# Mutating a nanobody against a glyoxalase-like domain protein

The target is a glyoxalase-like domain protein from Amycolatopsis, and the binder is a nanobody.

Target sequence: MSDGITMFVMETHNWGKTAKFLQRVGFSLDFETDHNSGQLSNGDGAPVFVVEVPENQEPRTAVVVAVPDESVDAELDVVTQFEDTHYGTREMTVRDPDGRIWTLRAPK

Starting nanobody: EVQLVESGGGLVQAGESLRLSCAASGSISSAKLLGWYRQPPGKQREGVAAILSGGMIVYAESVKGRFAISKANAKNTVYLQMNSLRPEDTAVYYCKVLRGGRTYWGQGTQVTVSS

Modelled complex:
Amino acid sequence: MSDGITMFVMETHNWGKTAKFLQRVGFSLDFETDHNSGQLSNGDGAPVFVVEVPENQEPRTAVVVAVPDESVDAELDVVTQFEDTHYGTREMTVRDPDGRIWTLRAPK
Amino acid sequence: EVQLVESGGGLVQAGESLRLSCAASGSISSAKLLGWYRQPPGKQREGVAAILSGGMIVYAESVKGRFAISKANAKNTVYLQMNSLRPEDTAVYYCKVLRGGRTYWGQGTQVTVSS
Repeated sequence: MSDGITMFVMETHNWGKTAKFLQRVGFSLDFETDHNSGQLSNGDGAPVFVVEVPENQEPRTAVVVAVPDESVDAELDVVTQFEDTHYGTREMTVRDPDGRIWTLRAPK
Repeated sequence: EVQLVESGGGLVQAGESLRLSCAASGSISSAKLLGWYRQPPGKQREGVAAILSGGMIVYAESVKGRFAISKANAKNTVYLQMNSLRPEDTAVYYCKVLRGGRTYWGQGTQVTVSS
């Protein structure tokens, strides 16, 4: 069912400080948008996509798992069904037994 | 090692379109990043568009809705379709590929948009 962790999405209130933190930890900046988001990675590990969120929103980090198609186990605790994202992906969100939100990303 | 060769640049009038190509000497299907950057005259290189890990596509706000990035894995080629060009899009455009923990850059192709 899963093809593994493809990336992490990390929300932040401050793009510049968070990107600098990750670079100090050993990540390299792969691509930066002109609106406070970008991808960072280190070697063959899963990359991190960092995105700024409004100050009234608690920043979260989500694991993104690649799945081969939209046929997923019916017993998953679904938060949102598969839908198109503004990044051009097909994504579903689910809740794990501890309440963490995971993103399942299928090929389009 | 991967070599990248950009093509498709040129001189055009504002409002016209160009399509850039970036031909890679190796497979791009597993790349964590396939990106286009540009360096305007006298300015720093800036990100324009990218296909990120897992197929996620991002654009600079200044080009959103006008430019479209795509790829053809069978041809190991990344494209940038540039519509409704403006004089401020004048720059050297570079292709970037991140694969196997290594970053590869093309030599660049000049795009000049006259008013």

Residues are numbered sequentially along each chain as shown. The structures and the effects on binding are all computed, resting on how a structure prediction model scored each interface; nothing here has been measured.

## 1. L33I

The first mutant changes L33, in the nanobody's CDR1, to isoleucine. Compared with the starting design, which serves as the first reference, predicted affinity is much lower, so L33 stays. In the reference, L33 packs against D30 and F31 on a target strand. With I33, the model no longer settles on a trustworthy placement, so there are no new contacts to read. Isoleucine is just as greasy as leucine but branches closer to the backbone, so shape probably matters here.

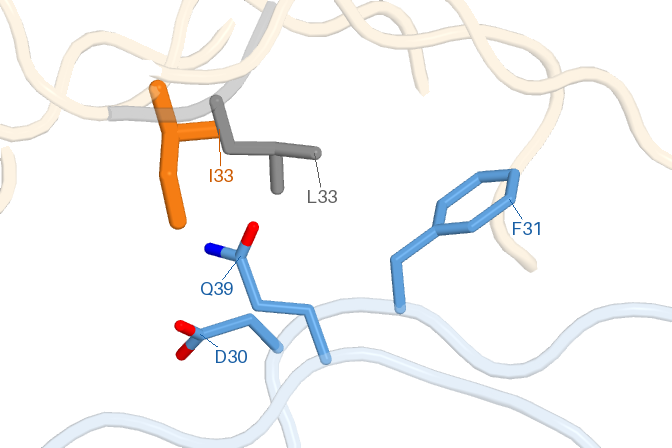
L33I, with the old side chain in gray, the new one in orange and target residues D30, F31 and Q39 in blue. Dashes in these pictures mark polar contacts in a single prediction; the text counts only contacts that most of the models share.

## 2. G100R + G101N

Two neighboring CDR3 glycines change together, to arginine and asparagine. Predicted affinity is higher, and this double mutant becomes the reference. Both glycines sit near the target's G43–D44 loop with only marginal contact. N101 now packs on G43, while R100 finds no lasting partner. Nearby, the K32 side chain gains a hydrogen bond to S41 and gives up one to the backbone of G45. The contacts don't show which mutation matters more.

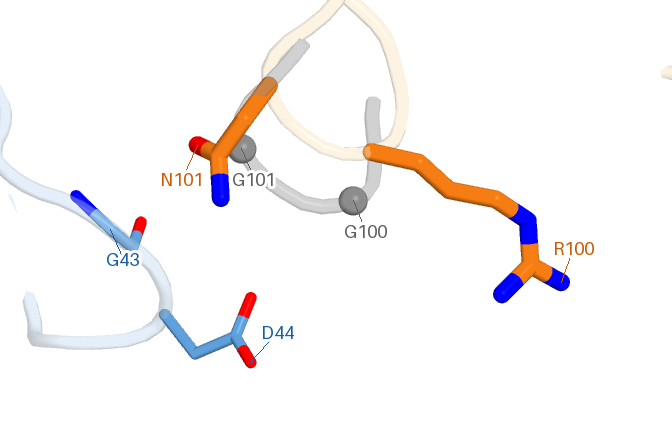
G100R and G101N near target residues G43 and D44.

## 3. L52T

In CDR2, L52 becomes threonine. Predicted affinity is lower, and the reference keeps its leucine. L52 packs on the target's Q39 and F49; T52 still reaches Q39 but loses F49. Further losses include the K32 hydrogen bond to S41 and the backbone hydrogen bond from S53 to Q39, although the S62 backbone gains one to D34. A likely reason is that threonine, smaller and more polar, makes a poorer partner for aromatic F49.

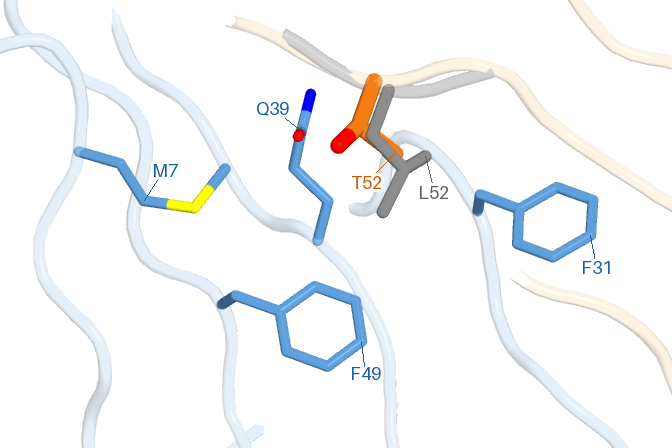
L52T near target residues M7, F31, Q39 and F49.

## 4. K32S

K32, in CDR1, is replaced by serine. Predicted affinity is much lower, so the lysine remains. In the reference, its side chain hydrogen-bonds to S41 and to the backbone of G43, and it also packs on S41. S32 keeps only the hydrogen bond that residue 32 makes through its own backbone, to Q39. Serine is probably too short to replace what the long lysine side chain does.

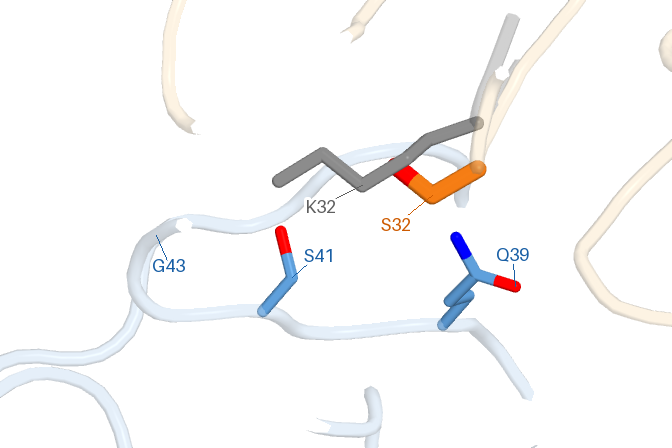
K32S near target residues Q39, S41 and G43.

## 5. L52Y

Position 52 is tried again, this time with tyrosine. Predicted affinity is much lower, and L52 is retained. The leucine's packing on Q39 and F49 has no modelled replacement, because the mutant's position on the target is too uncertain to interpret. Tyrosine is aromatic, but it is also larger than leucine and carries a polar hydroxyl; its bulk may be the difficulty.

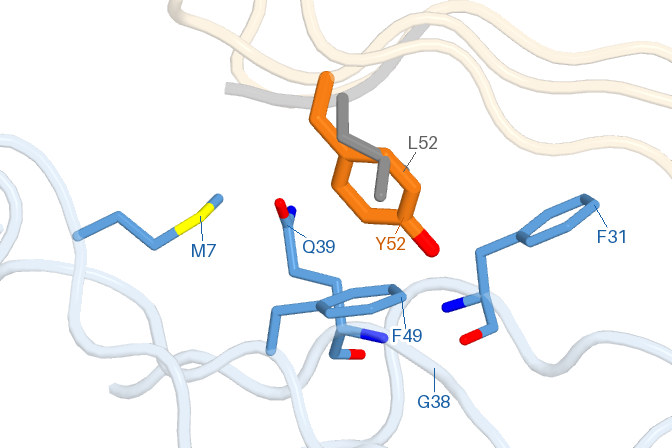
L52Y, laid onto the reference's pose, near target residues M7, F31, G38, Q39 and F49.

## 6. M56N

M56, also in CDR2, becomes asparagine. Predicted affinity is much lower, and the methionine stays. M56 packs on three target residues: M7 and F49 on strands, and Y87 on a loop. The model gives no dependable arrangement for N56. The plausible reason is polarity: asparagine offers an amide where the surroundings are largely greasy and aromatic.

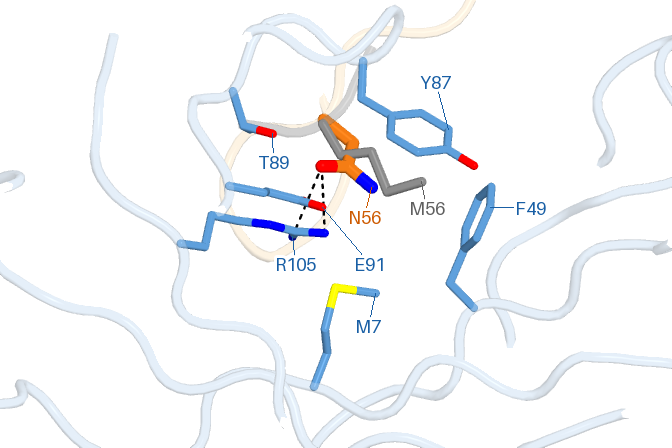
M56N near target residues M7, F49, Y87, T89, E91 and R105.

## 7. L52G + G55N

This CDR2 double mutant removes the side chain at 52 and adds one at 55. Predicted affinity is much lower, and neither mutation is kept. L52 packs on Q39 and F49, whereas G55 only grazes Y87, G88 and T89. The mutant's binding pose is unreliable, leaving nothing to compare. Losing the leucine's greasy surface probably hurts, but the two mutations were not tested apart, so the blame can't be divided.

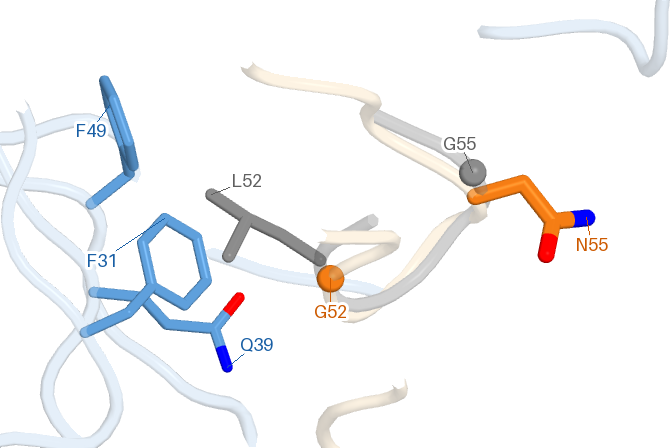
L52G and G55N near target residues F31, Q39 and F49.

## 8. S53P

S53, in CDR2, becomes proline. Predicted affinity is higher, so P53 joins R100 and N101 in the reference. S53 packs on the target's P47 and makes a backbone hydrogen bond to Q39. P53 keeps the packing on P47, adds M7, and has its backbone hydrogen bond to R105 instead. S62 also gains hydrogen bonds to D34, through both its backbone and its side chain. Proline's nonpolar surface plausibly suits M7 and P47 better than serine's hydroxyl does.

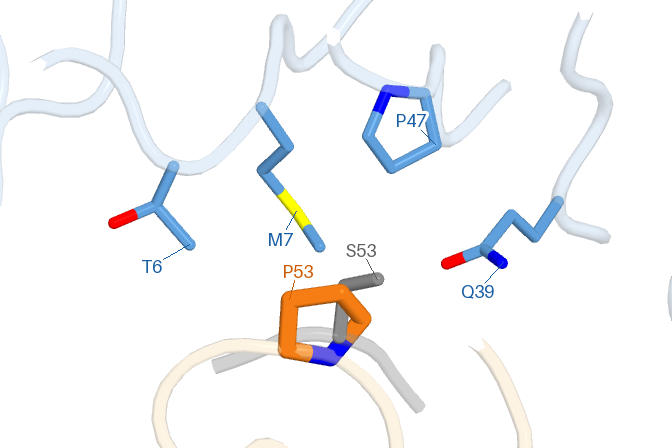
S53P near target residues T6, M7, Q39 and P47.

## 9. G54S

Next to the new proline, G54 becomes serine. Predicted affinity is much lower, and the glycine is kept. G54 lies close to T6, T89 and R105 while making little contact. S54 does gain packing on T6, but P53 loses M7, V58 loses Y87 and A60 loses D34. Even a small side chain may take up room that the neighboring contacts need.

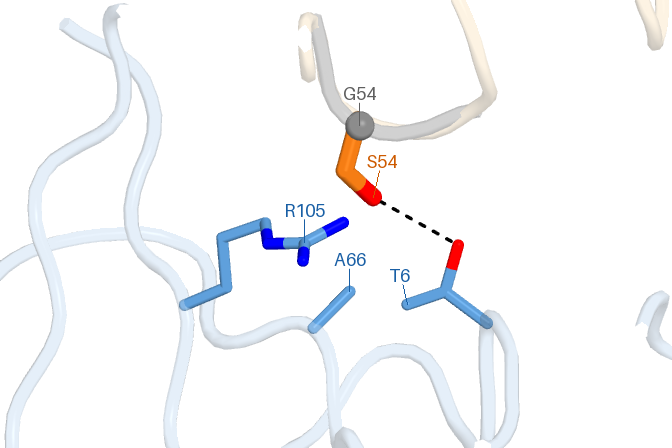
G54S near target residues T6, A66 and R105.

## 10. N101G

Here N101, in CDR3, returns to the original glycine, with R100 still in place. Predicted affinity is essentially unchanged, and the reference keeps N101. The asparagine's packing on G43 disappears, leaving G101 with slight contact to D44, while the K32 side chain regains a hydrogen bond to the backbone of G45. The packing by N101 therefore seems dispensable. This hints that R100 accounts for much of the earlier gain, although R100 was never tested alone against the starting design.

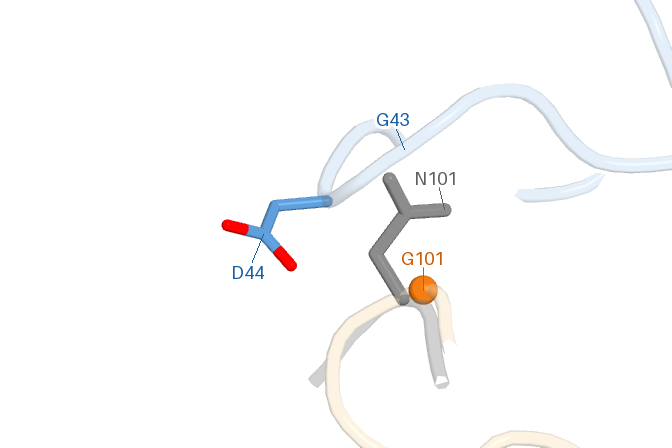
N101G near target residues G43 and D44.

## 11. A50I + I57Q

Two CDR2 positions change: A50 to isoleucine and I57 to glutamine. Predicted affinity is much lower, and both original residues stay. A50 packs on F31, while I57 forms a backbone-to-backbone hydrogen bond with Y87. Neither can be followed into the mutant, whose modelled placement is not reliable. Isoleucine is much bulkier than alanine and glutamine is more polar than isoleucine, but this pair alone can't say which change does the harm.

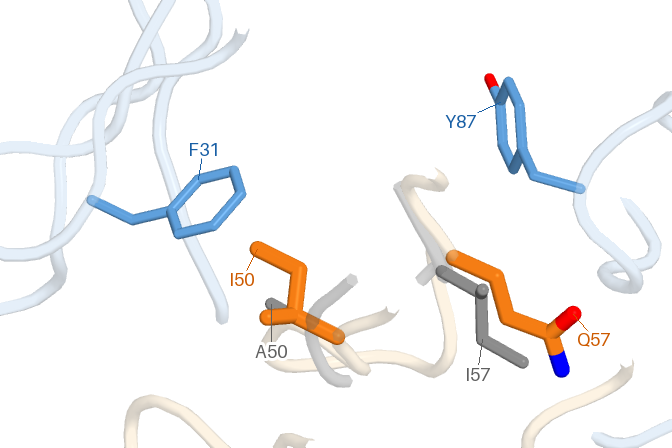
A50I and I57Q near target residues F31 and Y87.

## 12. L52S + M56F

Two greasy CDR2 residues change, L52 to serine and M56 to phenylalanine. Predicted affinity is lower, and the reference stands. S52 swaps packing on Q39 and F49 for a hydrogen bond to Q39. F56 keeps the methionine's contacts with M7, F49, Y87 and R105 and adds T89, while P53 loses M7. The lost greasy contact at 52 may well contribute, but the pair leaves the effect of F56 unresolved.

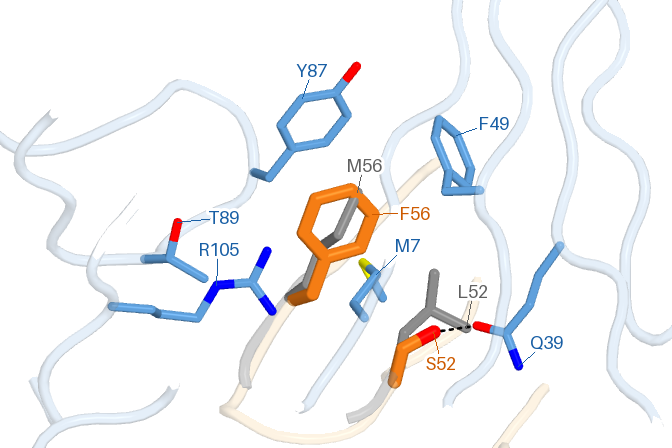
L52S and M56F near target residues M7, Q39, F49, Y87, T89 and R105.

## 13. I57T + N101G

I57 becomes threonine, together with the glycine already seen at 101. Predicted affinity is about the same, and neither mutation is adopted. T57 keeps the backbone-to-backbone hydrogen bond with Y87, and its side chain adds another to the Y87 backbone. G101 loses the packing on G43. Elsewhere, K32 gains a hydrogen bond to the backbone of G45, while V58 loses T33, A60 loses its packing on D34 and S62 loses its side-chain hydrogen bond to D34. Gains and losses may simply offset each other.

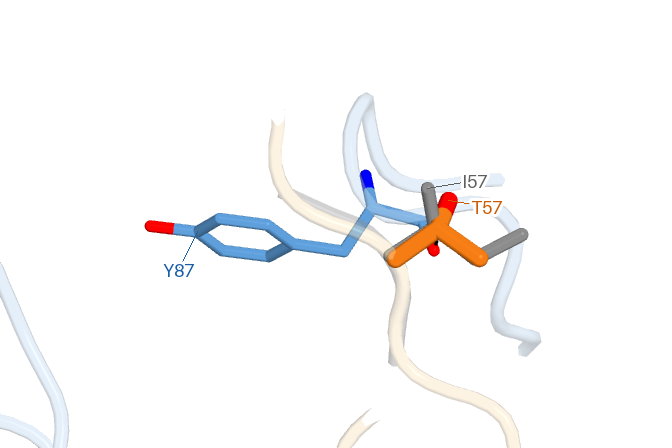
I57T near target residue Y87.

## 14. A50M

A50 is now changed alone, to methionine. Predicted affinity is much lower, and alanine stays. Its packing on F31 cannot be compared with anything in the mutant, which lacks a convincing pose. Since methionine is also nonpolar, the added size is the more likely problem.

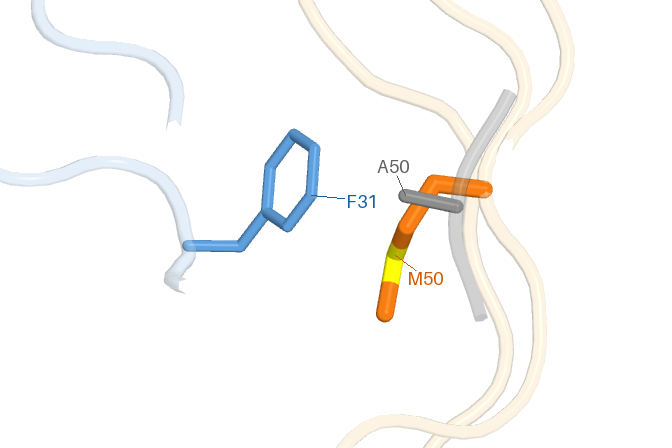
A50M near target residue F31.

## 15. K96Y

K96, in CDR3, becomes tyrosine. Predicted affinity is much lower, and the lysine is retained. The K96 side chain hydrogen-bonds to the backbone of D30; Y96 merely brushes that residue. Tyrosine also lacks lysine's positive charge, which probably suits a position beside an acidic residue.

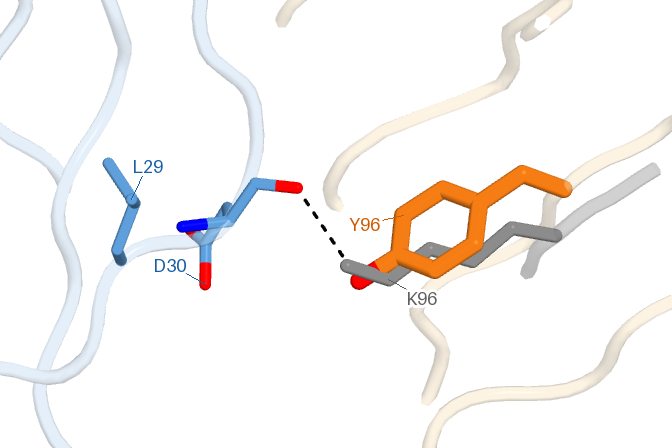
K96Y near target residues L29 and D30.

## 16. A50T + Y59F

A50 becomes threonine and Y59, also in CDR2, becomes phenylalanine. Predicted affinity is much lower, and neither mutation is carried forward. A50 packs on F31, while Y59 has only glancing contact with T33 and H35. The mutant has no pose firm enough to interpret. Threonine is larger and more polar than alanine, which may be the trouble, but Y59F was not tested separately.

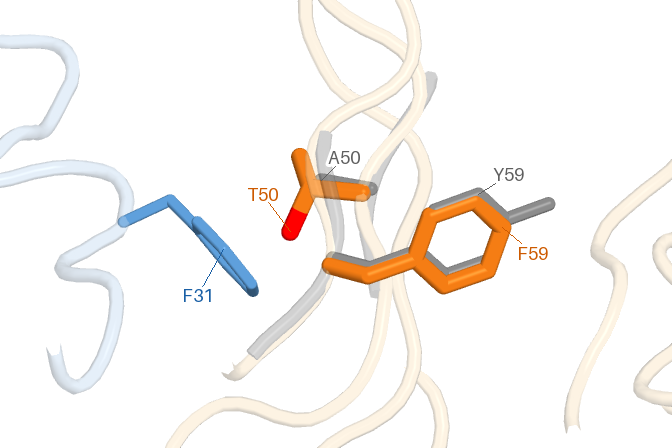
A50T and Y59F, laid onto the reference's pose, near target residue F31.

## 17. Y59V

Y59 changes alone, to valine. Predicted affinity is higher, and V59 enters the reference. Y59 touches T33 and H35 only lightly, and V59 keeps just a faint contact with H35. The contacts don't explain the gain.

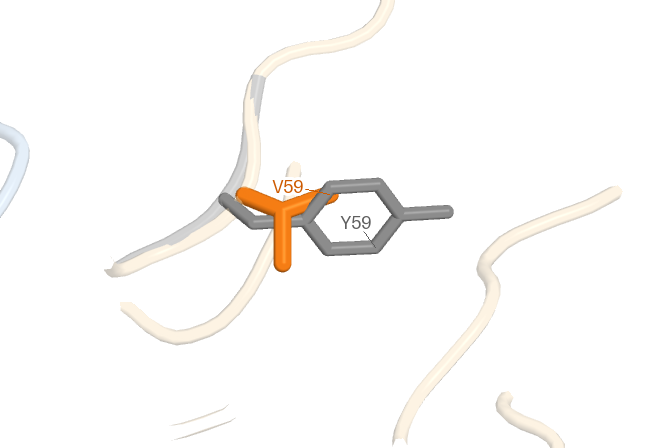
Y59V, with no target residue close enough to be drawn.

## The final design

The best design combines S53P, Y59V, G100R and G101N. Its predicted affinity is much higher than that of the starting nanobody.

Final nanobody: EVQLVESGGGLVQAGESLRLSCAASGSISSAKLLGWYRQPPGKQREGVAAILPGGMIVVAESVKGRFAISKANAKNTVYLQMNSLRPEDTAVYYCKVLRRNRTYWGQGTQVTVSS

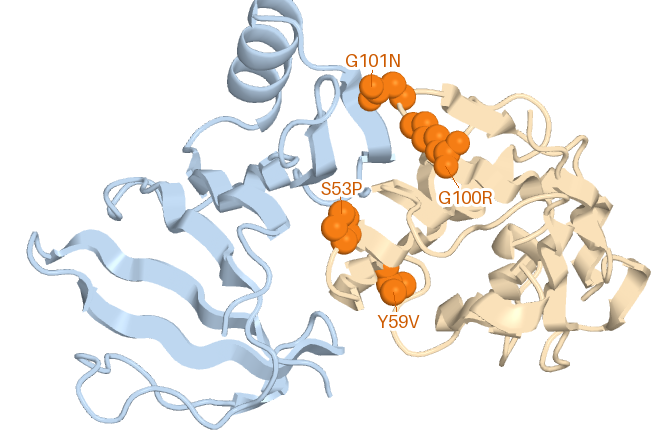
The whole final complex, with the target in pale blue, the nanobody in pale orange and the side chains that differ from the start as orange spheres.

## What this target wants from a binder

The predictions favor a greasy CDR2 surface facing M7, F49 and Y87. Position 52 wants leucine: threonine and tyrosine each lower predicted affinity, and glycine and serine do no better in pairs. Position 56 favors methionine over asparagine, with phenylalanine unresolved. Proline suits position 53, beside M7 and P47.

Around F31, fit seems to matter as much as greasiness. Position 33 favors leucine even over isoleucine, and position 50 favors small alanine, most clearly over methionine. Position 54 is best left as glycine.

Lysines are favored at 32, where the side chain reaches S41 and the G43 backbone, and at 96, where it reaches the D30 backbone. Short or uncharged replacements there are best avoided.

Other positions look more forgiving. Position 57 seems to tolerate threonine, since its key hydrogen bond comes from the backbone, and position 101 accepts asparagine or glycine. Arginine at 100 and valine at 59 are favored too, but without contacts that explain why.